# Mutating a nanobody against a DUF503 domain-containing protein

The target was a DUF503 domain-containing protein from Spartinivicinus.

Target sequence: MVIQLLTLFFHLPGCRSLKEKRSRLGGLKDKFGRVTNVAITESDFHDLHQQAEWSVIIMAKDQSTVDRIIAQLELTIDQLDVLLIKITRERL

Starting nanobody, numbered sequentially rather than by an antibody scheme: QVQLQESGGGLVQAGGSLRLSCAASGSKVSIRPMGWYRQAPGKEREFVAGITSDGSTNYADSVKGRFTISRDNAKNTVYLQMNSLKPEDTAVYYCAVFVSLLPLETSIRLGLALYWGQGTQVTVSS

Predicted structure:
């Protein structure tokens, strides 16, 4: 059993409101928020328009299953109007 | 969205050389590892070569010493120089962009790529 915490740091160039910020990032929650082995939420910078921090916990049988989910996460992020500027990973 | 365009494929006699090019468009491509896969008829797609944004390379054992991967970050273009070509190198060669959130070796081991090109045919006659 593998449990990993990912912390994702985003810049949102040109974002002018919290409504716009949530719209640009909503695809992450829509795709991953109902997956039973993934927990995802915004964890900091809630009141900033052009910065976001999201936390993701992945629980899976092995590291390769976790890595496949990470790849899907990056594919989803790449389709969003945001810049992923930093990620940290921690095995729990 | 990333688009990948391969070029440079064709027909060549055994022992010959070809140079493949893959031009990538997209604002996020310059930080990502890129590489080449190939698929022969009736076989699964297999890794050929990969290169990180800072120039570290990986090769399949079957092509080491014969193929060289390089990249031009200013043009977002990756190249595959293929020397000493053999009939078993005959395949469709696909350009790939790998995830940046995983080490390149992990993505190769798991067969993971973020984007794929349309492919270019390389045919090596005996």
């Amino acid at each position: 059993m593998v449990i990993q915490l990912l912390t994702l740091f985003f810049h949102l160039p040109g974002c002018r409101s919290l409504k716009e910020k949530r719209s640009r990032l909503g695809g992450l929650k829509d795709k991953f928020g109902r997956v039973t082995n993934v927990a995802i939420t915004e964890s900091d910078f809630h009141d900033l328009h052009q910065q976001a921090e999201w936390s993701v916990i992945i629980m899976a049988k092995d590291q390769s299953t976790v890595d496949r989910i990470i790849a899907q996460l990056e594919l989803t992020i790449d389709q969003l109007d945001v810049l992923l500027i930093k990620i940290t990973r921690e095995r729990l | 969205q990333v688009q990948l365009q391969e070029s440079g494929g064709g027909l060549v006699q055994a022992g010959g050389s070809l140079r493949l090019s893959c031009a990538a468009s997209g604002s996020k491509v310059s930080i990502r590892p890129m590489g080449w896969y190939r698929q022969a008829p009736g076989k699964e797609r297999e890794f050929v070569a990969g290169i990180t944004s800072d120039g570290s390379t990986n090769y399949a054992d079957s092509v080491k010493g014969r193929f060289t991967i390089s990249r031009d970050n200013a043009k977002n273009t990756v190249y595959l120089q293929m020397n000493s070509l053999k009939p078993e190198d005959t395949a469709v060669y696909y350009c790939a962009v790998f995830v940046s959130l995983l080490p390149l070796e992990t993505s190769i081991r798991l067969g993971l790529a973020l984007y794929w090109g349309q492919g270019t045919q390389v045919t090596v006659s005996s």

Every structure and change in binding described here came from a structure prediction model, so each is at best a plausible estimate and none was measured.

## K28R

K28R, in CDR1, left predicted affinity essentially unchanged. The binder's Lys28 had rested against target Asp78 and hydrogen-bonded to the backbone of target Val82. Arginine only grazed the target's Val82, Leu83 and Leu84, while binder Ser27 picked up a hydrogen bond to Asp78. Loss and gain may have cancelled, and the starting sequence remained the working design.

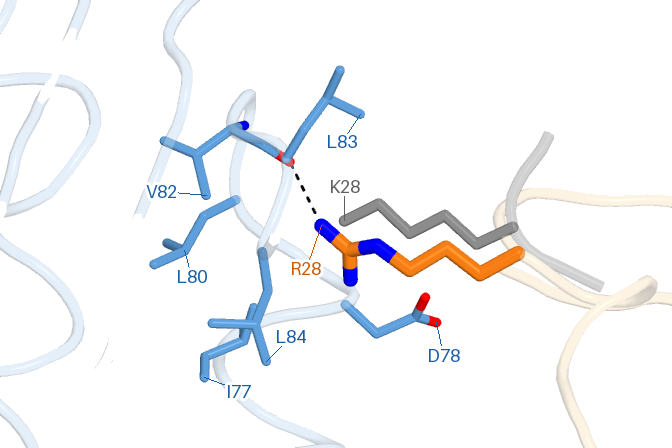
K28R near target Asp78, Val82, Leu83 and Leu84, with the old side chain in gray, the new one in orange and target residues in blue. These views use one predicted model apiece and draw its polar contacts as dashes; a bond that most other predictions lack is treated as absent in the text.

## S100L, L102P and Y115F

The CDR3 mutant S100L, L102P and Y115F was strongly disfavored by the calculation. In the working design, Ser100 hydrogen-bonded to target Glu74 through both backbone and side chain, Leu102 lay against target Asp67 and Ile70, and Tyr115 touched target Leu75 and hydrogen-bonded to target Asp78. The mutant could not be placed reliably. It lacked two hydroxyl groups and had a proline constraining the loop, and any of these changes could have been responsible.

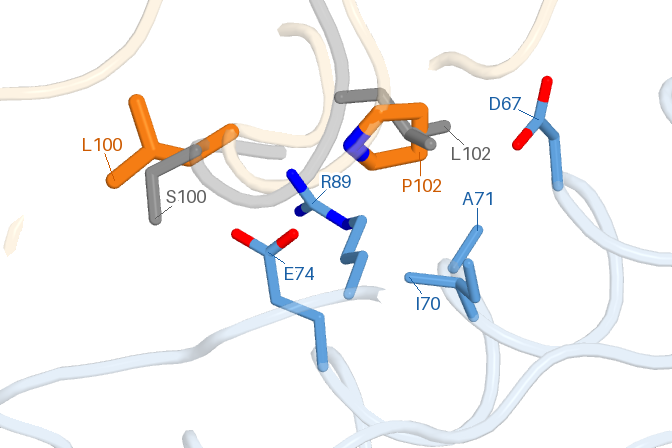
S100L and L102P, with target Asp67, Ile70, Ala71, Glu74 and Arg89.

## L101N

With L101N, predicted affinity decreased sharply. The binder's Leu101 had sat among target Ile70, Glu74, Leu84 and Ile87, its backbone hydrogen-bonded to target Glu74 and Arg89. With asparagine there, no trustworthy complex emerged. The two side chains are similar in size, so the likely problem was a polar amide in a largely hydrophobic patch, where it would shed water with little in return.

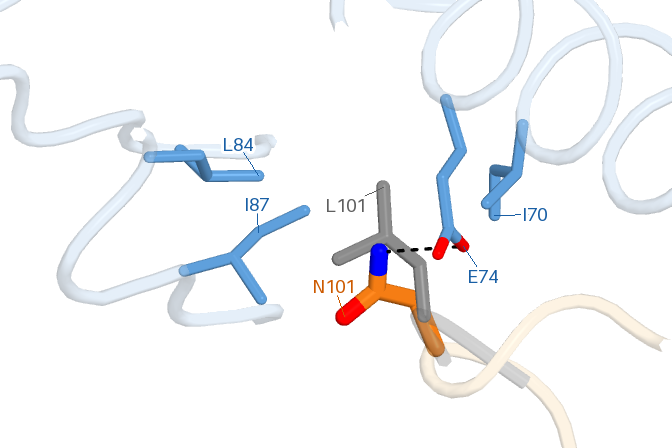
L101N amid target Ile70, Glu74, Leu84 and Ile87.

## L101F

L101F was predicted to improve binding. Phenylalanine kept all the leucine's contacts, including the backbone hydrogen bonds, and also reached target Ile77. Elsewhere, binder Leu112 gained contact with target Ala71. The larger ring probably filled the hydrophobic space between the target's helix and strand more completely. This mutant became the working design.

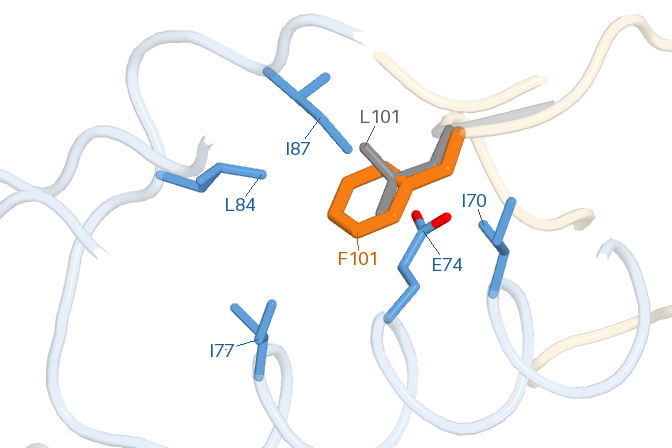
L101F amid target Ile70, Glu74, Ile77, Leu84 and Ile87.

## F101Y, L112F and L114D

When F101Y, L112F and L114D were combined, computed binding went down steeply. The binder's Phe101 had occupied the hydrophobic patch, Leu112 had touched target Arg68 and Ala71, and Leu114 had covered target Glu74 and Leu75. The mutant had no dependable binding mode. Burying the tyrosine hydroxyl or putting aspartate beside Glu74 could each have been costly, but neither effect was separable from the extra bulk at 112.

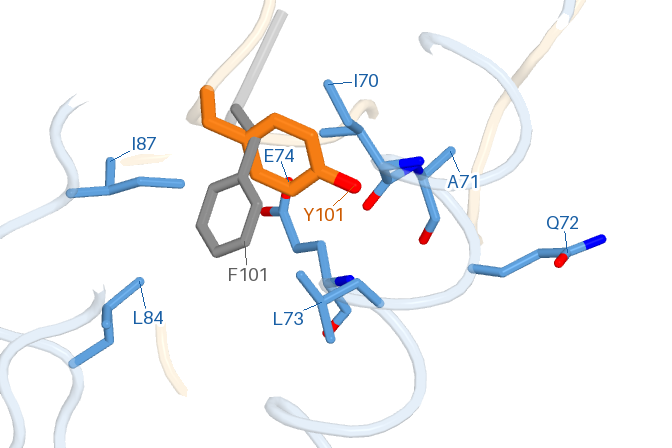
F101Y laid onto the earlier design's pose, with target residues including Ile70, Glu74, Leu84 and Ile87.

## F101P, T106S and L112P

Together, F101P, T106S and L112P made little difference to computed binding. Pro101 gave up the hydrophobic patch and merely brushed target Arg89. Ser106 lost the threonine's faint contact with target Asp67, and Pro112 met Asp67 instead of target Arg68 and Ala71.

The nanobody had also moved: its Ile31 now lay against target Leu84 and Ile85, its Val99 traded target Ala71 for Ile70, and its Leu102 left Asp67 and Ile70. The new arrangement apparently made up for the losses, so the result did not show that Phe101 was dispensable in the original one. None of these mutations was kept.

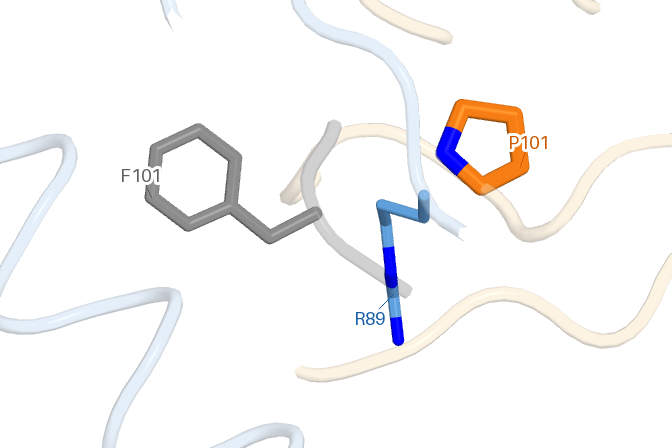
F101P beside target Arg89, with the old binder laid onto the new pose.

## R32H, S100R and L102Q

For the mutant carrying R32H, S100R and L102Q, predicted affinity was lower. The binder's Arg32 had formed salt bridges with target Glu74 and Asp78, whereas the shorter, mostly neutral histidine made no lasting contact. Arg100 kept the backbone bond to Glu74, but its side chain bonded to the backbone of target Leu84 instead. Gln102 stayed against target Asp67 and bonded to its backbone, but lost target Ile70. Binder Phe101 also slipped from target Ile70 and Ile77 toward Ile85. The new hydrogen bonds seemingly did not repay the lost charge pairing and packing.

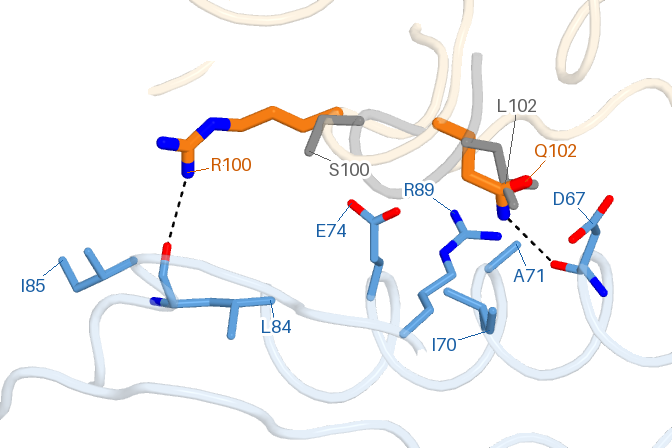
S100R and L102Q, with target residues including Asp67, Ile70, Glu74 and Leu84.

## Y115A

Y115A was predicted to impair binding. The tyrosine had leaned on target Asp78 and hydrogen-bonded to it, and alanine was too short to do either. Binder Ser27 gained a bond to Asp78, but Leu112 lost target Ala71 and Leu114 lost target Glu74, suggesting that the tyrosine also helped seat the neighboring stretch of CDR3.

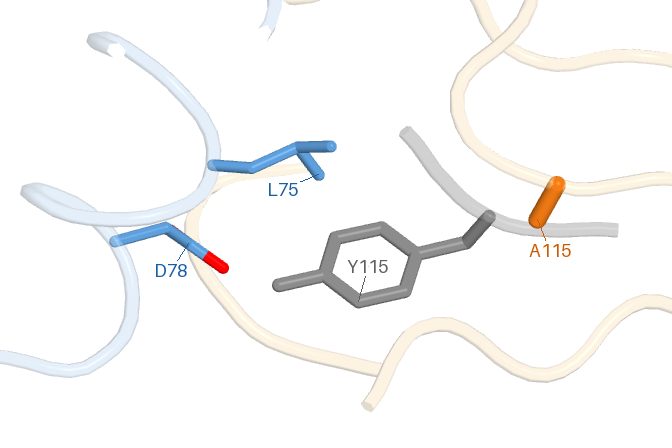
Y115A opposite target Leu75 and Asp78.

## Y115V

The Y115V mutant was disfavored by the calculation as well. Valine made no persistent contact with the target, so the bond to target Asp78 disappeared, and binder Leu114 again came away from target Glu74. A little more hydrophobic bulk than alanine was apparently no substitute for a long ring carrying a hydroxyl. Tyr115 stayed.

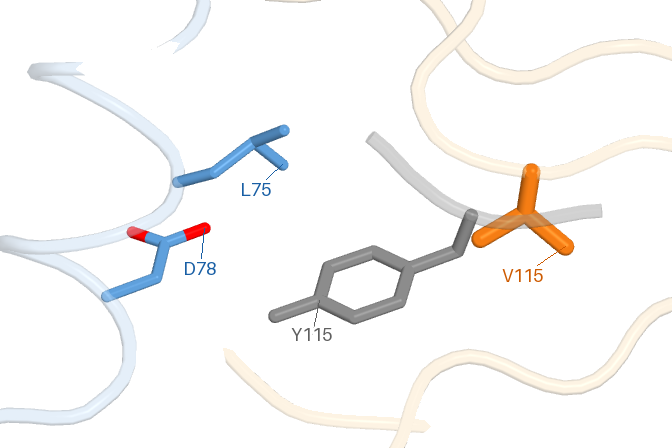
Y115V opposite target Leu75 and Asp78.

## V99P

With V99P, predicted affinity increased greatly. The binder's Val99 had touched target Ala71 and Glu74, while proline touched only Ala71, and binder Leu112 lost its own contact with that alanine. The contacts therefore did not explain the gain. One possibility is that proline, whose ring restricts the backbone, held CDR3 in a shape suited to presenting Ser100 and Phe101. V99P joined L101F in the working design.

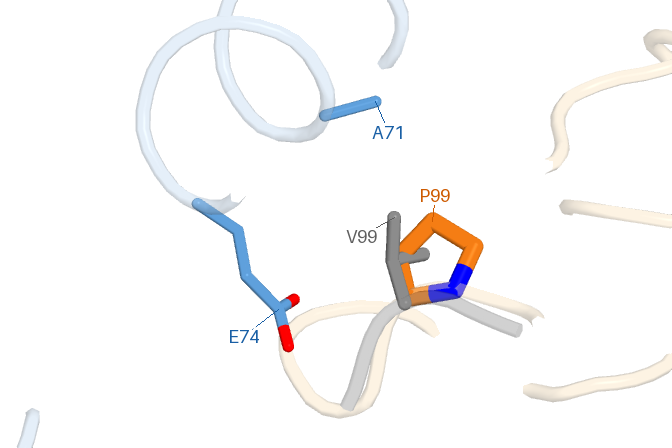
V99P beside target Ala71 and Glu74.

## L110I

L110I made computed binding go down. Isoleucine preserved the leucine's packing and backbone hydrogen bond with target Arg68 but no longer reached target Ser64. Binder Leu112 left Arg68, and both it and binder Leu114 settled against target Ala71. Moving the side-chain branch nearer the backbone probably altered how this part of the loop lay along the helix.

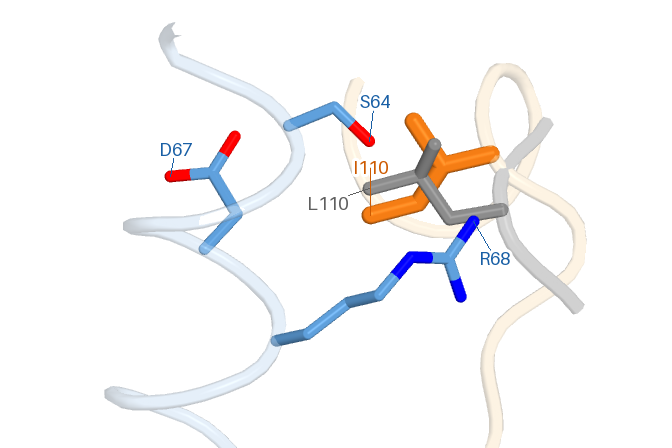
L110I alongside target Ser64, Asp67 and Arg68.

## L114R

L114R was predicted to impair binding severely. Leucine had spanned target Glu74 and Leu75, but arginine retained only Leu75, and binder Leu112 lost target Arg68. Despite the nearby glutamate, no salt bridge formed. This position seemed to need nonpolar packing against the helix, which a charged group would tend to disturb.

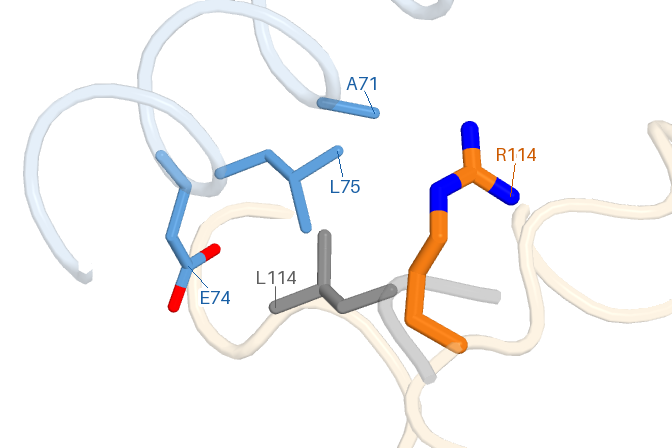
L114R facing target Ala71, Glu74 and Leu75.

## Y115K

For Y115K, predicted affinity was much lower. In the working design the tyrosine touched target Leu75 and hydrogen-bonded to target Asp78. Lysine could in principle have paired with that aspartate, yet it found no stable partner on the target. Like alanine and valine, it lacked the rigid ring that presumably held a hydrogen-bond donor in place.

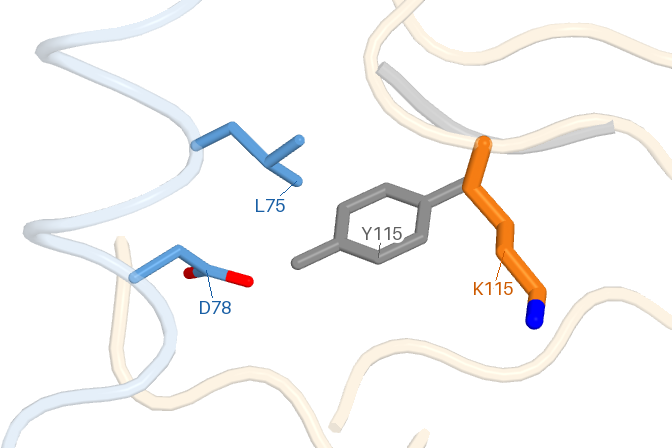
Y115K opposite target Leu75 and Asp78.

## L114K

L114K was heavily disfavored by the calculation. Lysine held neither of the leucine's partners, target Glu74 and Leu75. The disruption spread to both sides, as binder Leu112 lost target Arg68 and binder Tyr115 lost its hydrogen bond to target Asp78. As with arginine, a long, charged side chain appeared to be a poor replacement for compact hydrophobic packing.

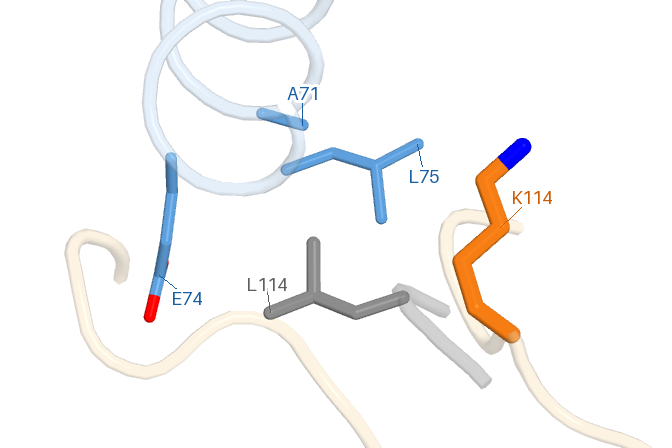
L114K facing target Ala71, Glu74 and Leu75.

## P99R

After P99R, computed binding went down drastically. Proline had sat against target Ala71, and the arginine mutant gave no convincing complex from which to read new contacts. Both proline and valine had been accommodated here, so a long, charged side chain may simply not have fitted, and any backbone restraint from proline would have gone too.

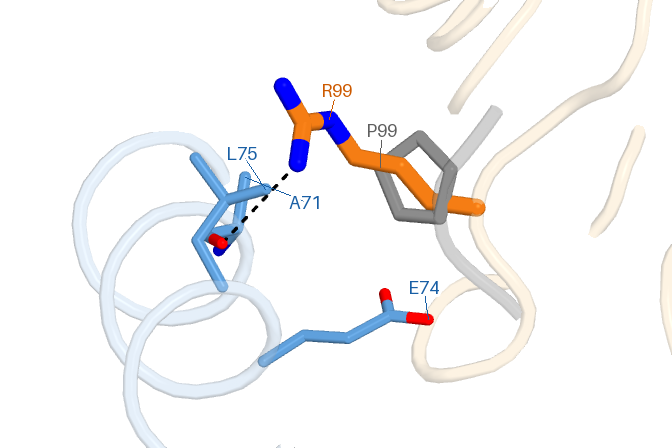
P99R near target Ala71, Glu74 and Leu75.

## R32Y, P99S and L110R

The combination of R32Y, P99S and L110R decreased predicted affinity by a wide margin. Tyr32 offered a hydrogen bond to target Asp78 in place of the arginine's salt bridges to Glu74 and Asp78. Ser99 exchanged contact with target Ala71 for a hydrogen bond to Glu74. Arg110 kept target Ser64 and formed a salt bridge with target Asp67, but let go of target Arg68. Meanwhile, binder Leu112 gained Asp67, and binder Leu114 moved from target Leu75 to Ala71.

Every new side chain thus found a polar partner, but these probably counted for less than what was removed. No single mutation could be blamed.

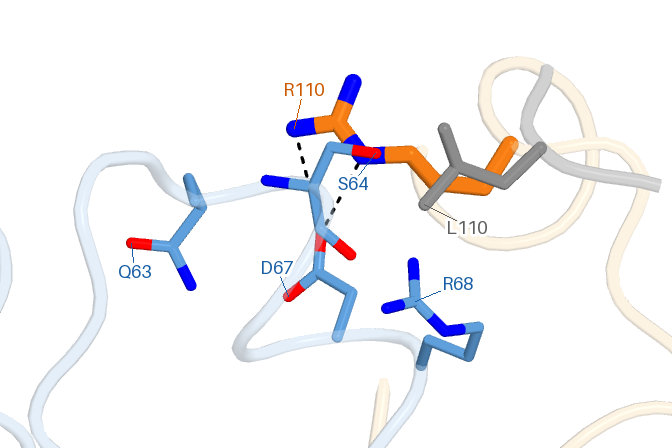
L110R alongside target Gln63, Ser64, Asp67 and Arg68.

## K28R, R32K and S53V

With K28R, R32K and S53V, predicted affinity was higher. The binder's Lys28 had by now only skimmed target Val82, Leu83 and Leu84, whereas Arg28 formed salt bridges with target Glu74 and Asp78. Lys32 kept the bridges to the same pair, though without the arginine's packing. Position 53, in CDR2, made no consistent target contact as serine or valine. Binder Ser27 gained a hydrogen bond to the Asp78 backbone, and binder Leu114 gained target Ala71.

A second positive charge on the acidic pair was a plausible source of the gain. However, K28R alone had been neutral in the starting sequence, so any benefit from it seemed to depend on context. All three mutations entered the working design.

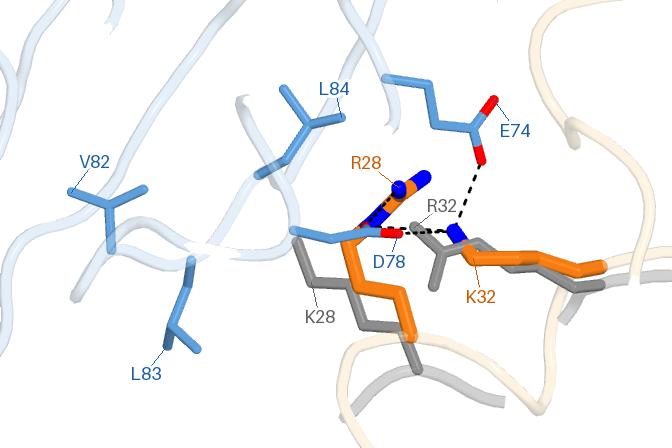
K28R and R32K, with target Glu74, Asp78, Val82, Leu83 and Leu84.

## K32A

K32A lowered predicted affinity. Alanine lost the lysine's salt bridges to target Glu74 and Asp78 and put nothing in their place, and binder Ser27 lost its bond to the Asp78 backbone. Having Arg28 nearby apparently did not make the charge at 32 redundant, and Lys32 was retained.

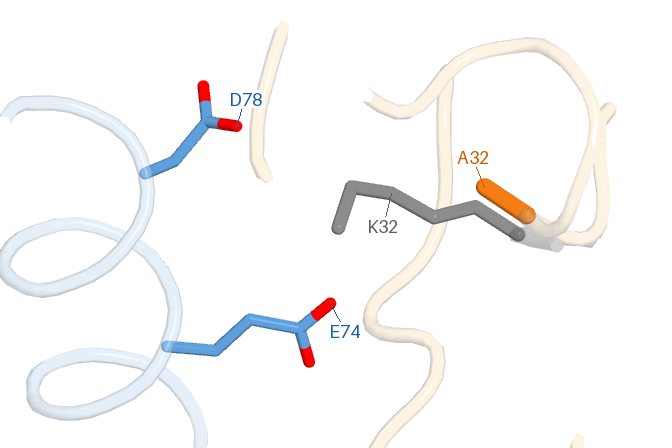
K32A opposite target Glu74 and Asp78.

## The final design and what the target wants

The best design carried K28R, R32K, S53V, V99P and L101F. Its predicted affinity was much higher than that of the starting nanobody, and its interface was modelled with confidence.

Final sequence: QVQLQESGGGLVQAGGSLRLSCAASGSRVSIKPMGWYRQAPGKEREFVAGITVDGSTNYADSVKGRFTISRDNAKNTVYLQMNSLKPEDTAVYYCAVFPSFLPLETSIRLGLALYWGQGTQVTVSS

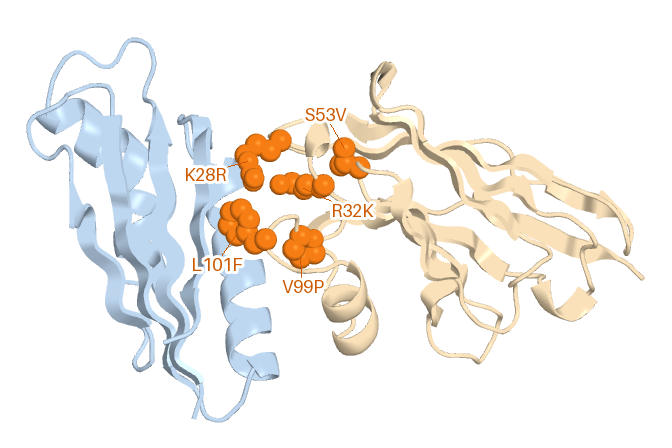
The whole final complex, with the target in pale blue, the binder in pale orange and the side chains that differ from the start as orange spheres.

The predictions favored a binder that laid CDR3 along the target helix from Ser64 to Gln79 and filled the adjoining hydrophobic patch of Ile70, Ile77, Leu84 and Ile87. Phenylalanine at binder position 101 did this best, preceded by proline at 99 and by a serine at 100 that hydrogen-bonded to target Glu74. Binder leucines at 102, 110, 112 and 114 lined the helix, although only 110 and 114 were tested individually. Tyrosine was preferred at 115, where it reached target Leu75 and Asp78. In CDR1, the calculation favored positive charge facing the target's Glu74 and Asp78: lysine or arginine at 32, with Arg28 joining Lys32 in the best combination.

The predictions argued against a small polar residue at 101, arginine at 99, isoleucine at 110, removal of the charge at 32, and short or flexible replacements for Tyr115. Positive charge near the acidic pair was favored from CDR1 but strongly disfavored at 114 and 115, where the modelled interface relied on side chains that lay closely against the helix.